Researcher: The target is an XRE family transcriptional regulator from Rhodobacterales.

Target sequence: MSDVQESDWYSEEAATLGDRIAGAREAAGLGQKELARRLGVNNETLAKWEEDRSEPRANRIQMLAGVLGVSLSWLLTGRGEGPDGPADAPLDEGIAELLDEVRQLQTQITRAAARLGQAEKALRRRLRESA

Starting minibinder sequence: STEEARIRIKELIKRLIFILKKLPNFKAEVKELRKIYSKLSKGGVKELIKAIIIVLEIIKKVLKKYKDSKKNRKAYRLLERLYKKFEYLKKELQ

The two are predicted to dock like this:
Amino acid sequence: MSDVQESDWYSEEAATLGDRIAGAREAAGLGQKELARRLGVNNETLAKWEEDRSEPRANRIQMLAGVLGVSLSWLLTGRGEGPDGPADAPLDEGIAELLDEVRQLQTQITRAAARLGQAEKALRRRLRESA
Amino acid sequence: STEEARIRIKELIKRLIFILKKLPNFKAEVKELRKIYSKLSKGGVKELIKAIIIVLEIIKKVLKKYKDSKKNRKAYRLLERLYKKFEYLKKELQ
């Protein structure tokens, strides 16, 4: 049983993903309307997420983490960097490793897309010159 | 469905019990919630609605005790959101 502190109220036993979204939004001083606007979703969609009536997809969870200034792991589990700084208990090493791998893969995909664009541009230039 | 609602109600009650066990002076409420939880394995929609009404009264009493507390603001906000979740489930069942 984990010790109770103000930051422990966002653990999976006490809180849902929706609770952590609402808590982080309130800590950032944002109303639902303003957060919904920043995310590009309507107010009802955000309200449903916070009330556990629907769940955001992975890309929206990543956007939420960025806008709210919290780590992805904290939104998903309550562990990691939250609105009050790091959580009381560290993430399990296996979960932390998977989150790091997801970040690395996203970076690799972004880099690969940029390289593809550059190669395509270079190919088009060469084809025009040989015509 | 009634069974989906039963599962959700039981999950929310477990979360409520977890929260109240970490707060001082709610042992009686925890005991009452455990009784409600044990009875939820049977009964129809009417029994689920009756259980929700009792849970809502328990949460309201807890919130009244903590309304202006400078302590445990995060717990207070969690309880407020739990109240709304139970209200929504009651509406869905009616």
């Amino acid at each position: 049983m984990s010790d109770v502190q103000e930051s422990d109220w966002y653990s999976e036993e006490a809180a849902t993903l929706g609770d952590r979204i609402a808590g982080a939004r309130e800590a950032a001083g944002l109303g639902q309307k303003e957060l919904a606007r920043r995310l590009g979703v309507n107010n009802e969609t955000l309200a449903k997420w916070e009330e556990d009536r629907s769940e955001p997809r992975a890309n929206r969870i990543q956007m939420l983490a960025g806008v709210l200034g919290v780590s992805l792991s904290w939104l998903l589990t309550g562990r990691g960097e939250g609105p009050d700084g790091p959580a009381d208990a560290p993430l399990d090493e296996g979960i932390a490793e998977l989150l790091d791998e997801v970040r690395q893969l996203q970076t690799q995909i972004t880099r690969a897309a940029a390289r593809l664009g550059q190669a395509e541009k270079a190919l088009r230039r060469r084809l025009r010159e040989s015509a | 469905s009634t069974e989906e609602a039963r599962i959700r109600i039981k999950e929310l009650i477990k979360r409520l019990i977890f929260i109240l066990k970490k707060l001082p002076n709610f042992k009686a409420e925890v005991k009452e919630l455990r009784k409600i939880y044990s009875k939820l394995s049977k009964g129809g929609v009417k029994e689920l609605i009756k259980a929700i009404i009792i849970v809502l009264e328990i949460i309201k009493k807890v919130l009244k005790k903590y309304k202006d507390s400078k302590k445990n603001r995060k717990a207070y906000r969690l309880l407020e959101r739990l109240y709304k979740k139970f209200e929504y489930l009651k509406k869905e069942l009616q």

Modeller: Every structure and effect here is a computed prediction, with no lab measurement behind it.

Researcher: How does the binder replacement pair L12R/K22R rate for binding?

Modeller: Beneficial, by prediction, so it becomes the running best. Binder Arg12 grazes target Glu51 and Asp52, where leucine had no steady contact, and Arg22 lies against target Trp9 as lysine did. Binder Arg15 and Lys85 also reach target Thr16. Extra positive charge may suit this acidic surface, but neither replacement can take the credit alone.

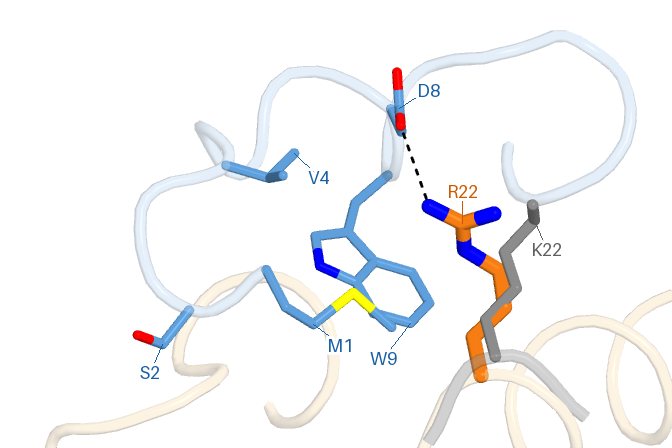
K22R near target Asp8 and Trp9, with the old side chain gray, the new one orange and target residues blue. Throughout, dashed lines are the polar contacts of just the one model drawn; some don't hold up in repeat predictions, and the text doesn't count them.

Researcher: Would R73K/L78R bind better or worse than the running best?

Modeller: Far worse, the model predicts. Position 73 has no steady contact either way. Binder Leu78 rests against target Trp9, Ala15 and Asp19; arginine there adds backbone hydrogen bonds and a salt bridge to Asp19. Burying a charge in a partly nonpolar pocket may cost more than those bonds repay.

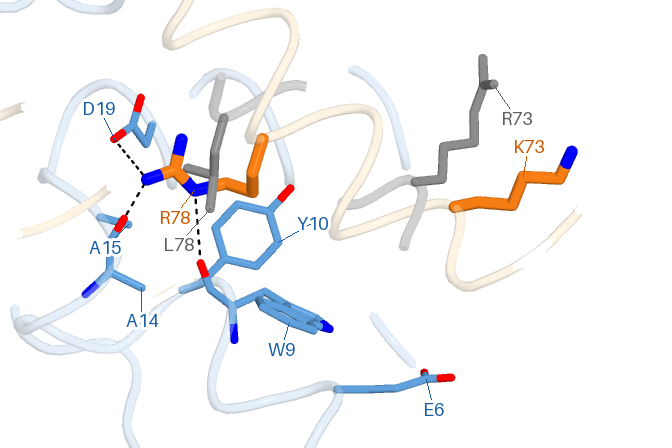
L78R and R73K with target Glu6, Trp9, Tyr10, Ala15 and Asp19.

Researcher: Would R15T/Y88Q count as affinity-maturing?

Modeller: No, it sharply erodes predicted affinity. Binder Arg15 spans target Ala14, Ala15 and Thr16, while threonine reaches only Ala14. Binder Gln88 still meets target Arg53, but without tyrosine's ring. Either loss of surface could be responsible.

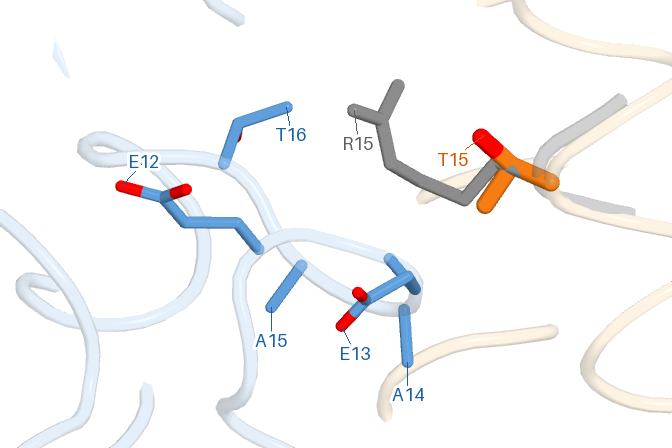
R15T beside target residues Glu12 to Thr16.

Researcher: Classify the effect of R77W on binding.

Modeller: Predicted binding increases, and this variant is carried forward. Binder Arg77 offered a salt bridge to target Glu26. Tryptophan hydrogen-bonds to Glu26 and spreads across target Asp19, Ala22 and Gly23. The small alanine and glycine probably leave a flat stretch of helix that suits a broad ring, even though binder Arg81 loses its contacts with Ala22 and Glu26.

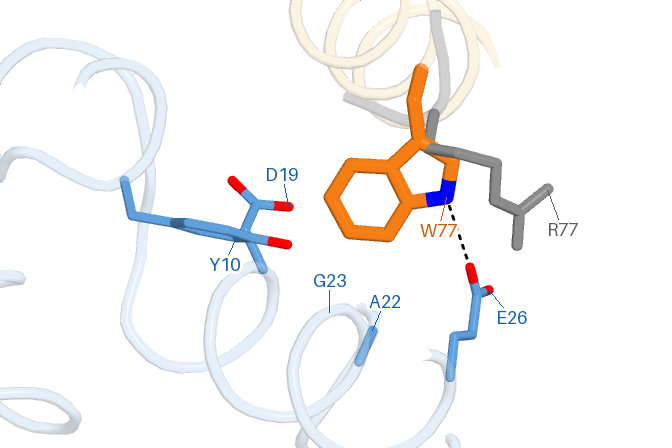
R77W with target Asp19, Ala22, Gly23 and Glu26.

Researcher: Does R81E show enhanced affinity over the running best?

Modeller: No, predicted affinity is greatly diminished. Binder Arg81 forms a salt bridge with target Asp19 and a hydrogen bond to the backbone of target Glu50. Glutamate loses both and puts a negative charge beside Asp19, probably turning attraction into repulsion.

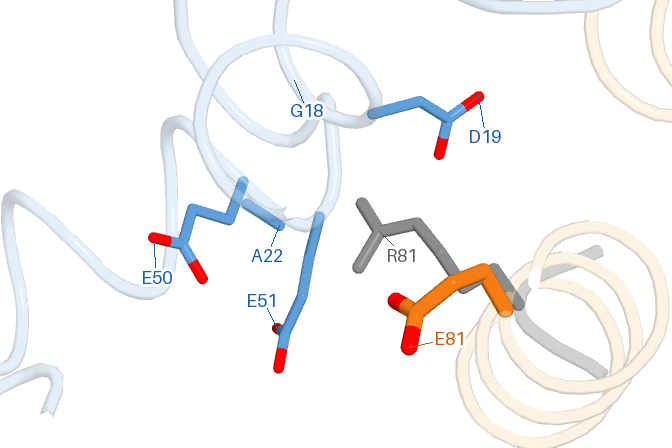
R81E near target Asp19, Glu50 and Glu51.

Researcher: How does I19V/K74H rate?

Modeller: Harmful, the prediction says. Binder Val19 keeps target Trp9 but no longer reaches Ala14. Binder His74 stays against target Trp9 and Tyr10, yet loses Lys74's hydrogen bonds to Tyr10 and Glu6. Both side chains are shorter, and either could account for the drop.

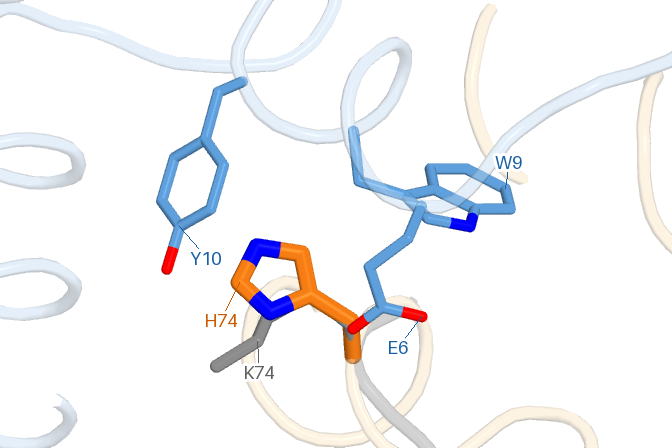
K74H with target Glu6, Trp9 and Tyr10, the old binder overlaid on the new pose.

Researcher: Would R73Y bind better or worse?

Modeller: Neither; it is predicted to bind about the same, so Arg73 stays. In the running best, that residue has only a backbone hydrogen bond with target Glu6. Tyrosine just brushes Glu6, which suggests that little depends on this position.

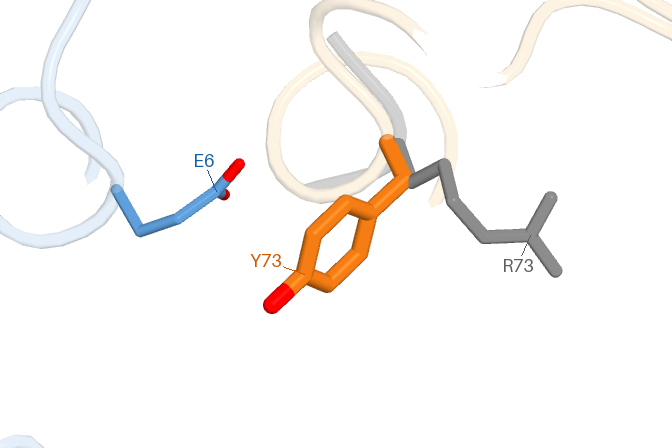
R73Y beside target Glu6.

Researcher: Would I19R mature affinity?

Modeller: No, computed affinity falls steeply. Like isoleucine, binder Arg19 touches target Trp9 and Ala14, and it adds a hydrogen bond to Ala14's backbone and a salt bridge to target Asp19. However, binder Trp77 loses contact with Asp19, and Leu78 with Ala14. The long, charged side chain seems to disturb its neighbours' fit.

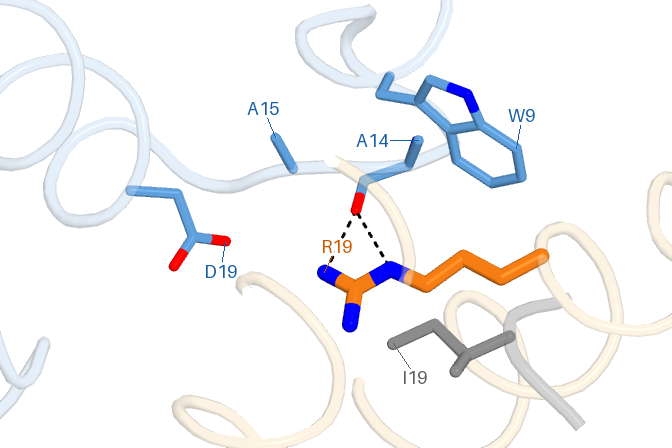
I19R with target Trp9, Ala14, Ala15 and Asp19.

Researcher: Is binding increased, decreased or unchanged with K85Q?

Modeller: Decreased, in the model. Binder Lys85 forms salt bridges with both target Asp19 and Asp52. Neutral glutamine manages only a hydrogen bond to Asp52, so the positive charge probably matters.

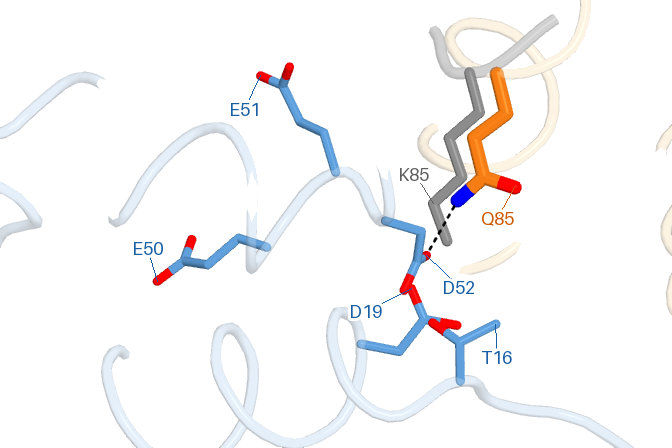
K85Q near target Thr16, Asp19 and Asp52.

Researcher: Does R81F enhance affinity?

Modeller: No, it is predicted to be much weaker. Phenylalanine cannot supply binder Arg81's salt bridge to target Asp19 or its hydrogen bond to target Glu50. The variant's placement is too uncertain to say what the ring touches instead.

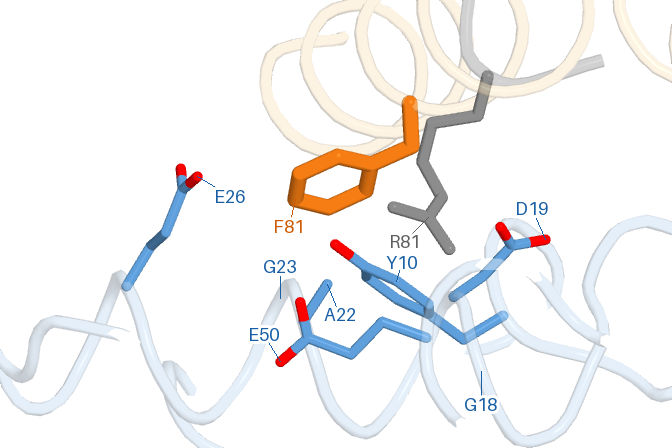
R81F with target Asp19, Ala22, Glu26 and Glu50.

Researcher: Rate R15Y/L78I for binding.

Modeller: Very harmful, by prediction. Binder Tyr15 gives up target Thr16, reaching Asp19 and the backbone of Trp9 instead. Binder Ile78 touches target Trp9 and Tyr10 but loses leucine's contacts with Ala14 and Asp19. The whole binder shifts, so the blame is hard to divide.

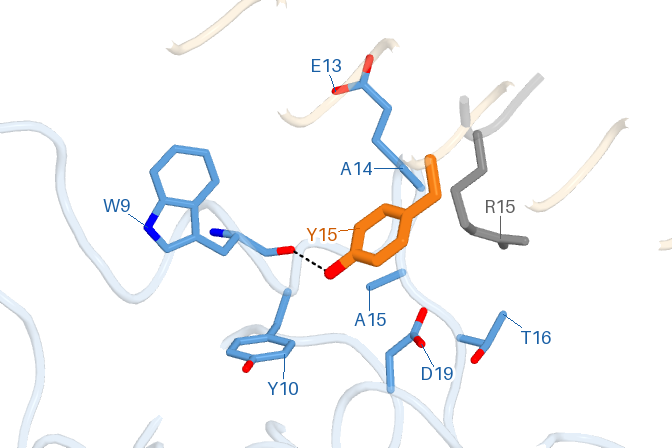
R15Y with target Trp9, Ala14, Ala15, Thr16 and Asp19.

Researcher: Would I7A/R22N bind better or worse than the running best?

Modeller: About the same in the prediction, and it is not kept. Binder position 7 has no steady target contact with either residue. Binder Asn22 preserves the contact with target Trp9 and adds Val4, so a positive charge seems unnecessary there.

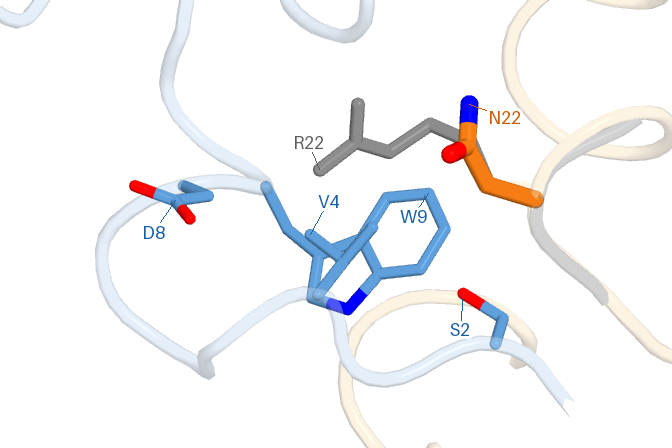
R22N near target Val4, Asp8 and Trp9.

Researcher: Is K74Y an affinity-maturing replacement?

Modeller: No, it erodes predicted affinity. Binder Tyr74 lies against target Glu6, Trp9 and Tyr10, but lysine's hydrogen bonds to Glu6 and Tyr10 disappear. Histidine lost them too, which suggests that a ring is a poor substitute for the flexible lysine.

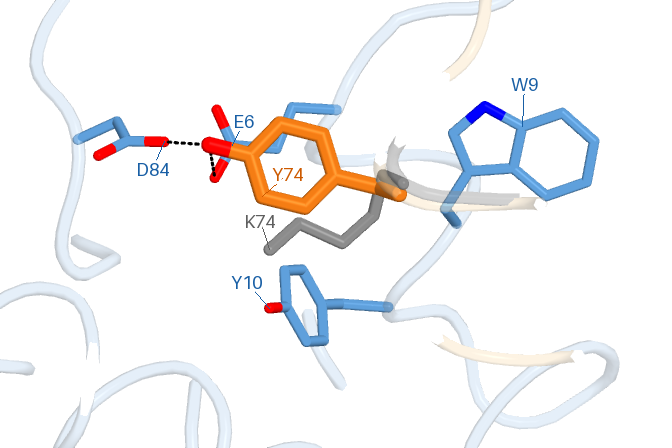
K74Y with target Glu6, Trp9, Tyr10 and Asp84, the old binder overlaid on the new pose.

Researcher: Classify the effect of K71R/N72Q.

Modeller: Predicted binding is unchanged, so the running best stands. In a binder loop, Arg71 gains a salt bridge to target Asp3 where lysine had no steady partner. Gln72 hydrogen-bonds to target Trp9, which asparagine only skimmed. These peripheral bonds may gain little over bonds to water.

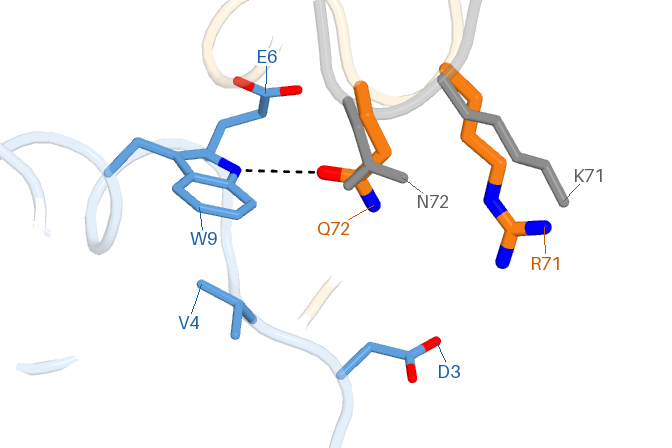
N72Q and K71R with target Asp3, Val4, Glu6 and Trp9.

Researcher: Does R12M/R73K show enhanced affinity?

Modeller: No, modelled affinity is comparable, and neither replacement is kept. Binder Met12 loses arginine's faint contact with target Glu51 and Asp52, while Lys73 retains the backbone hydrogen bond with target Glu6. Arg12's charge therefore looks dispensable in this design.

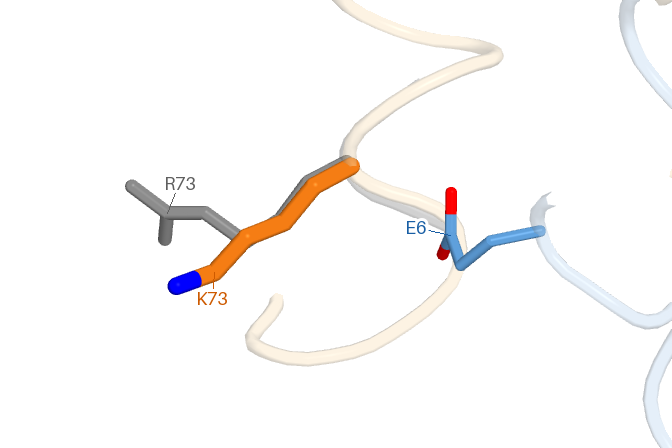
R73K beside target Glu6.

Researcher: How does R73V rate?

Modeller: Most likely neutral for predicted binding, so arginine remains. Binder Val73 keeps the backbone hydrogen bond with target Glu6, an interaction that evidently needs no particular side chain.

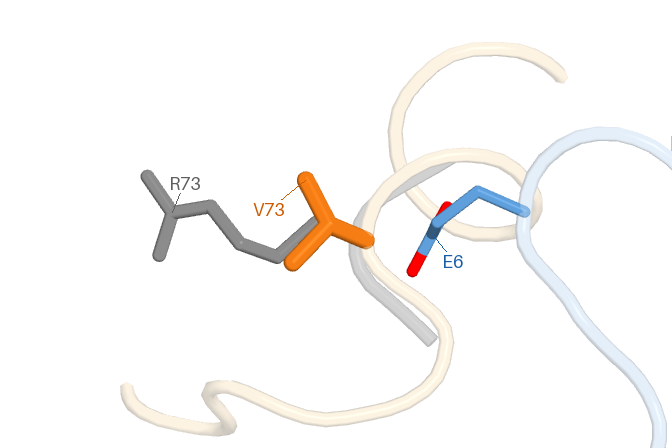
R73V beside target Glu6.

Researcher: Would L78Y bind better or worse?

Modeller: It is predicted to bind much worse. Binder Leu78 fits against target Trp9, Ala14 and Asp19. Tyrosine keeps Trp9, reaches Tyr10 and Ala15, and hydrogen-bonds to Ala14's backbone, but binder Ile19 loses its contact with Ala14. The ring is probably too bulky for the pocket.

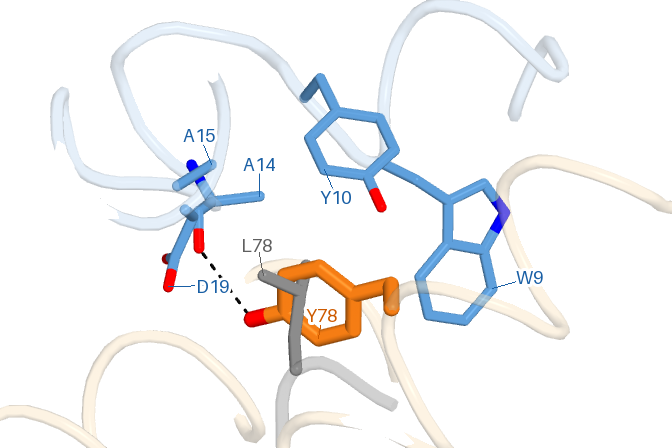
L78Y with target Trp9, Tyr10, Ala14, Ala15 and Asp19.

Researcher: Would R15M/L78Y mature affinity?

Modeller: No, the predicted loss is again large. Of binder Arg15's three partners, methionine keeps only target Thr16. Binder Tyr78 now hydrogen-bonds to the backbone of target Trp9, while binder Ile19 loses target Ala14 and Leu23 loses Trp9. Since L78Y alone does so badly, this says little about methionine.

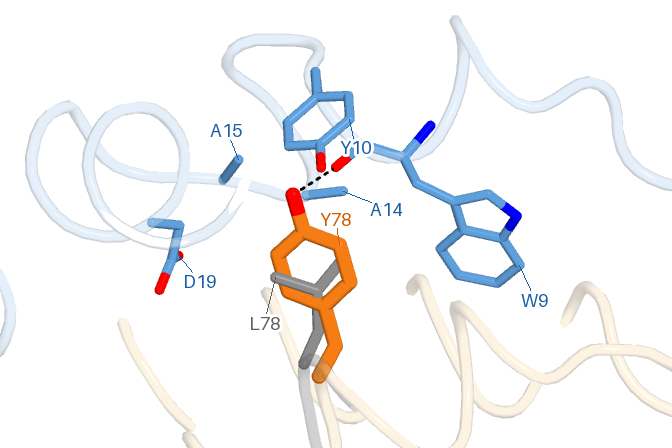
L78Y, in the R15M/L78Y variant, with target Trp9, Ala14, Ala15 and Asp19.

Researcher: Classify the effect of R81Q/Y88K.

Modeller: Strongly decreased, according to the prediction. Binder Gln81 hardly reaches target Asp19 and loses arginine's salt bridge and hydrogen bond. Binder Lys88 gains a salt bridge to target Glu51, but puts a positive charge near target Arg53, where tyrosine made a hydrogen bond. The other variants at 81 make the loss of arginine a likely cause, though lysine may contribute.

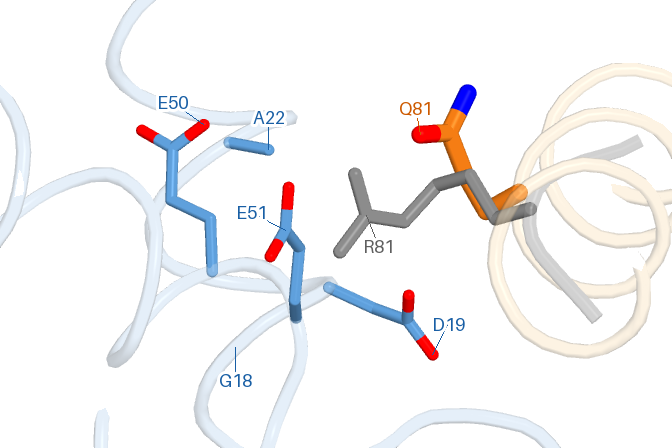
R81Q near target Asp19, Glu50 and Glu51.

Researcher: Which design is best overall?

Modeller: The one carrying L12R/K22R/R77W. It is predicted to bind better than the starting design, with a confidently modelled interface.

Final sequence: STEEARIRIKERIKRLIFILKRLPNFKAEVKELRKIYSKLSKGGVKELIKAIIIVLEIIKKVLKKYKDSKKNRKAYWLLERLYKKFEYLKKELQ

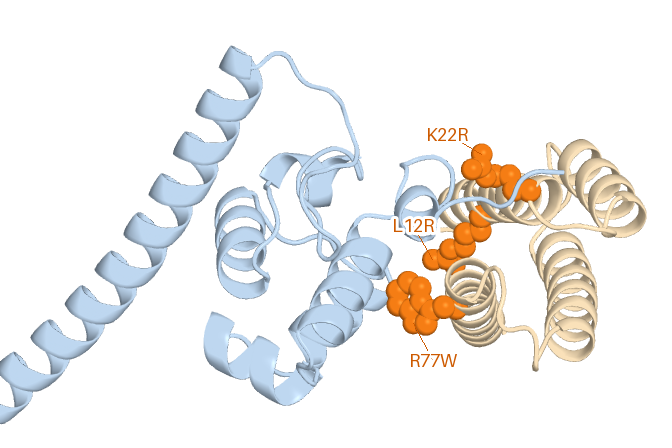
The whole final complex, with the target pale blue, the binder pale orange and side chains that differ from the start as orange spheres.

Researcher: What does this target want from a binder?

Modeller: The predictions favor a snug nonpolar fit around target Trp9 and Ala14, provided by binder Ile19 and Leu78 with help from Phe18, Leu23 and Ala75. Next to that, they favor a broad ring, binder Trp77, over target Ala22 and Gly23. They also favor positive side chains facing the acidic patch: binder Arg81 at target Asp19, and Lys85 between Asp19 and Asp52.

Binder Lys74 appears to suit target Glu6 and Tyr10 better than a ring does. Arg15 along target Ala14 to Thr16 and Tyr88 against target Arg53 look worth keeping, though neither is changed alone. Binder positions 7, 12, 22 and 71 to 73 seem tolerant.

The predictions argue against charge or extra bulk at binder positions 19 and 78, and against losing the positive charge at 81 or 85. Added hydrogen bonds and salt bridges bring no predicted gain when they disturb the nonpolar fit or sit at the interface's edge.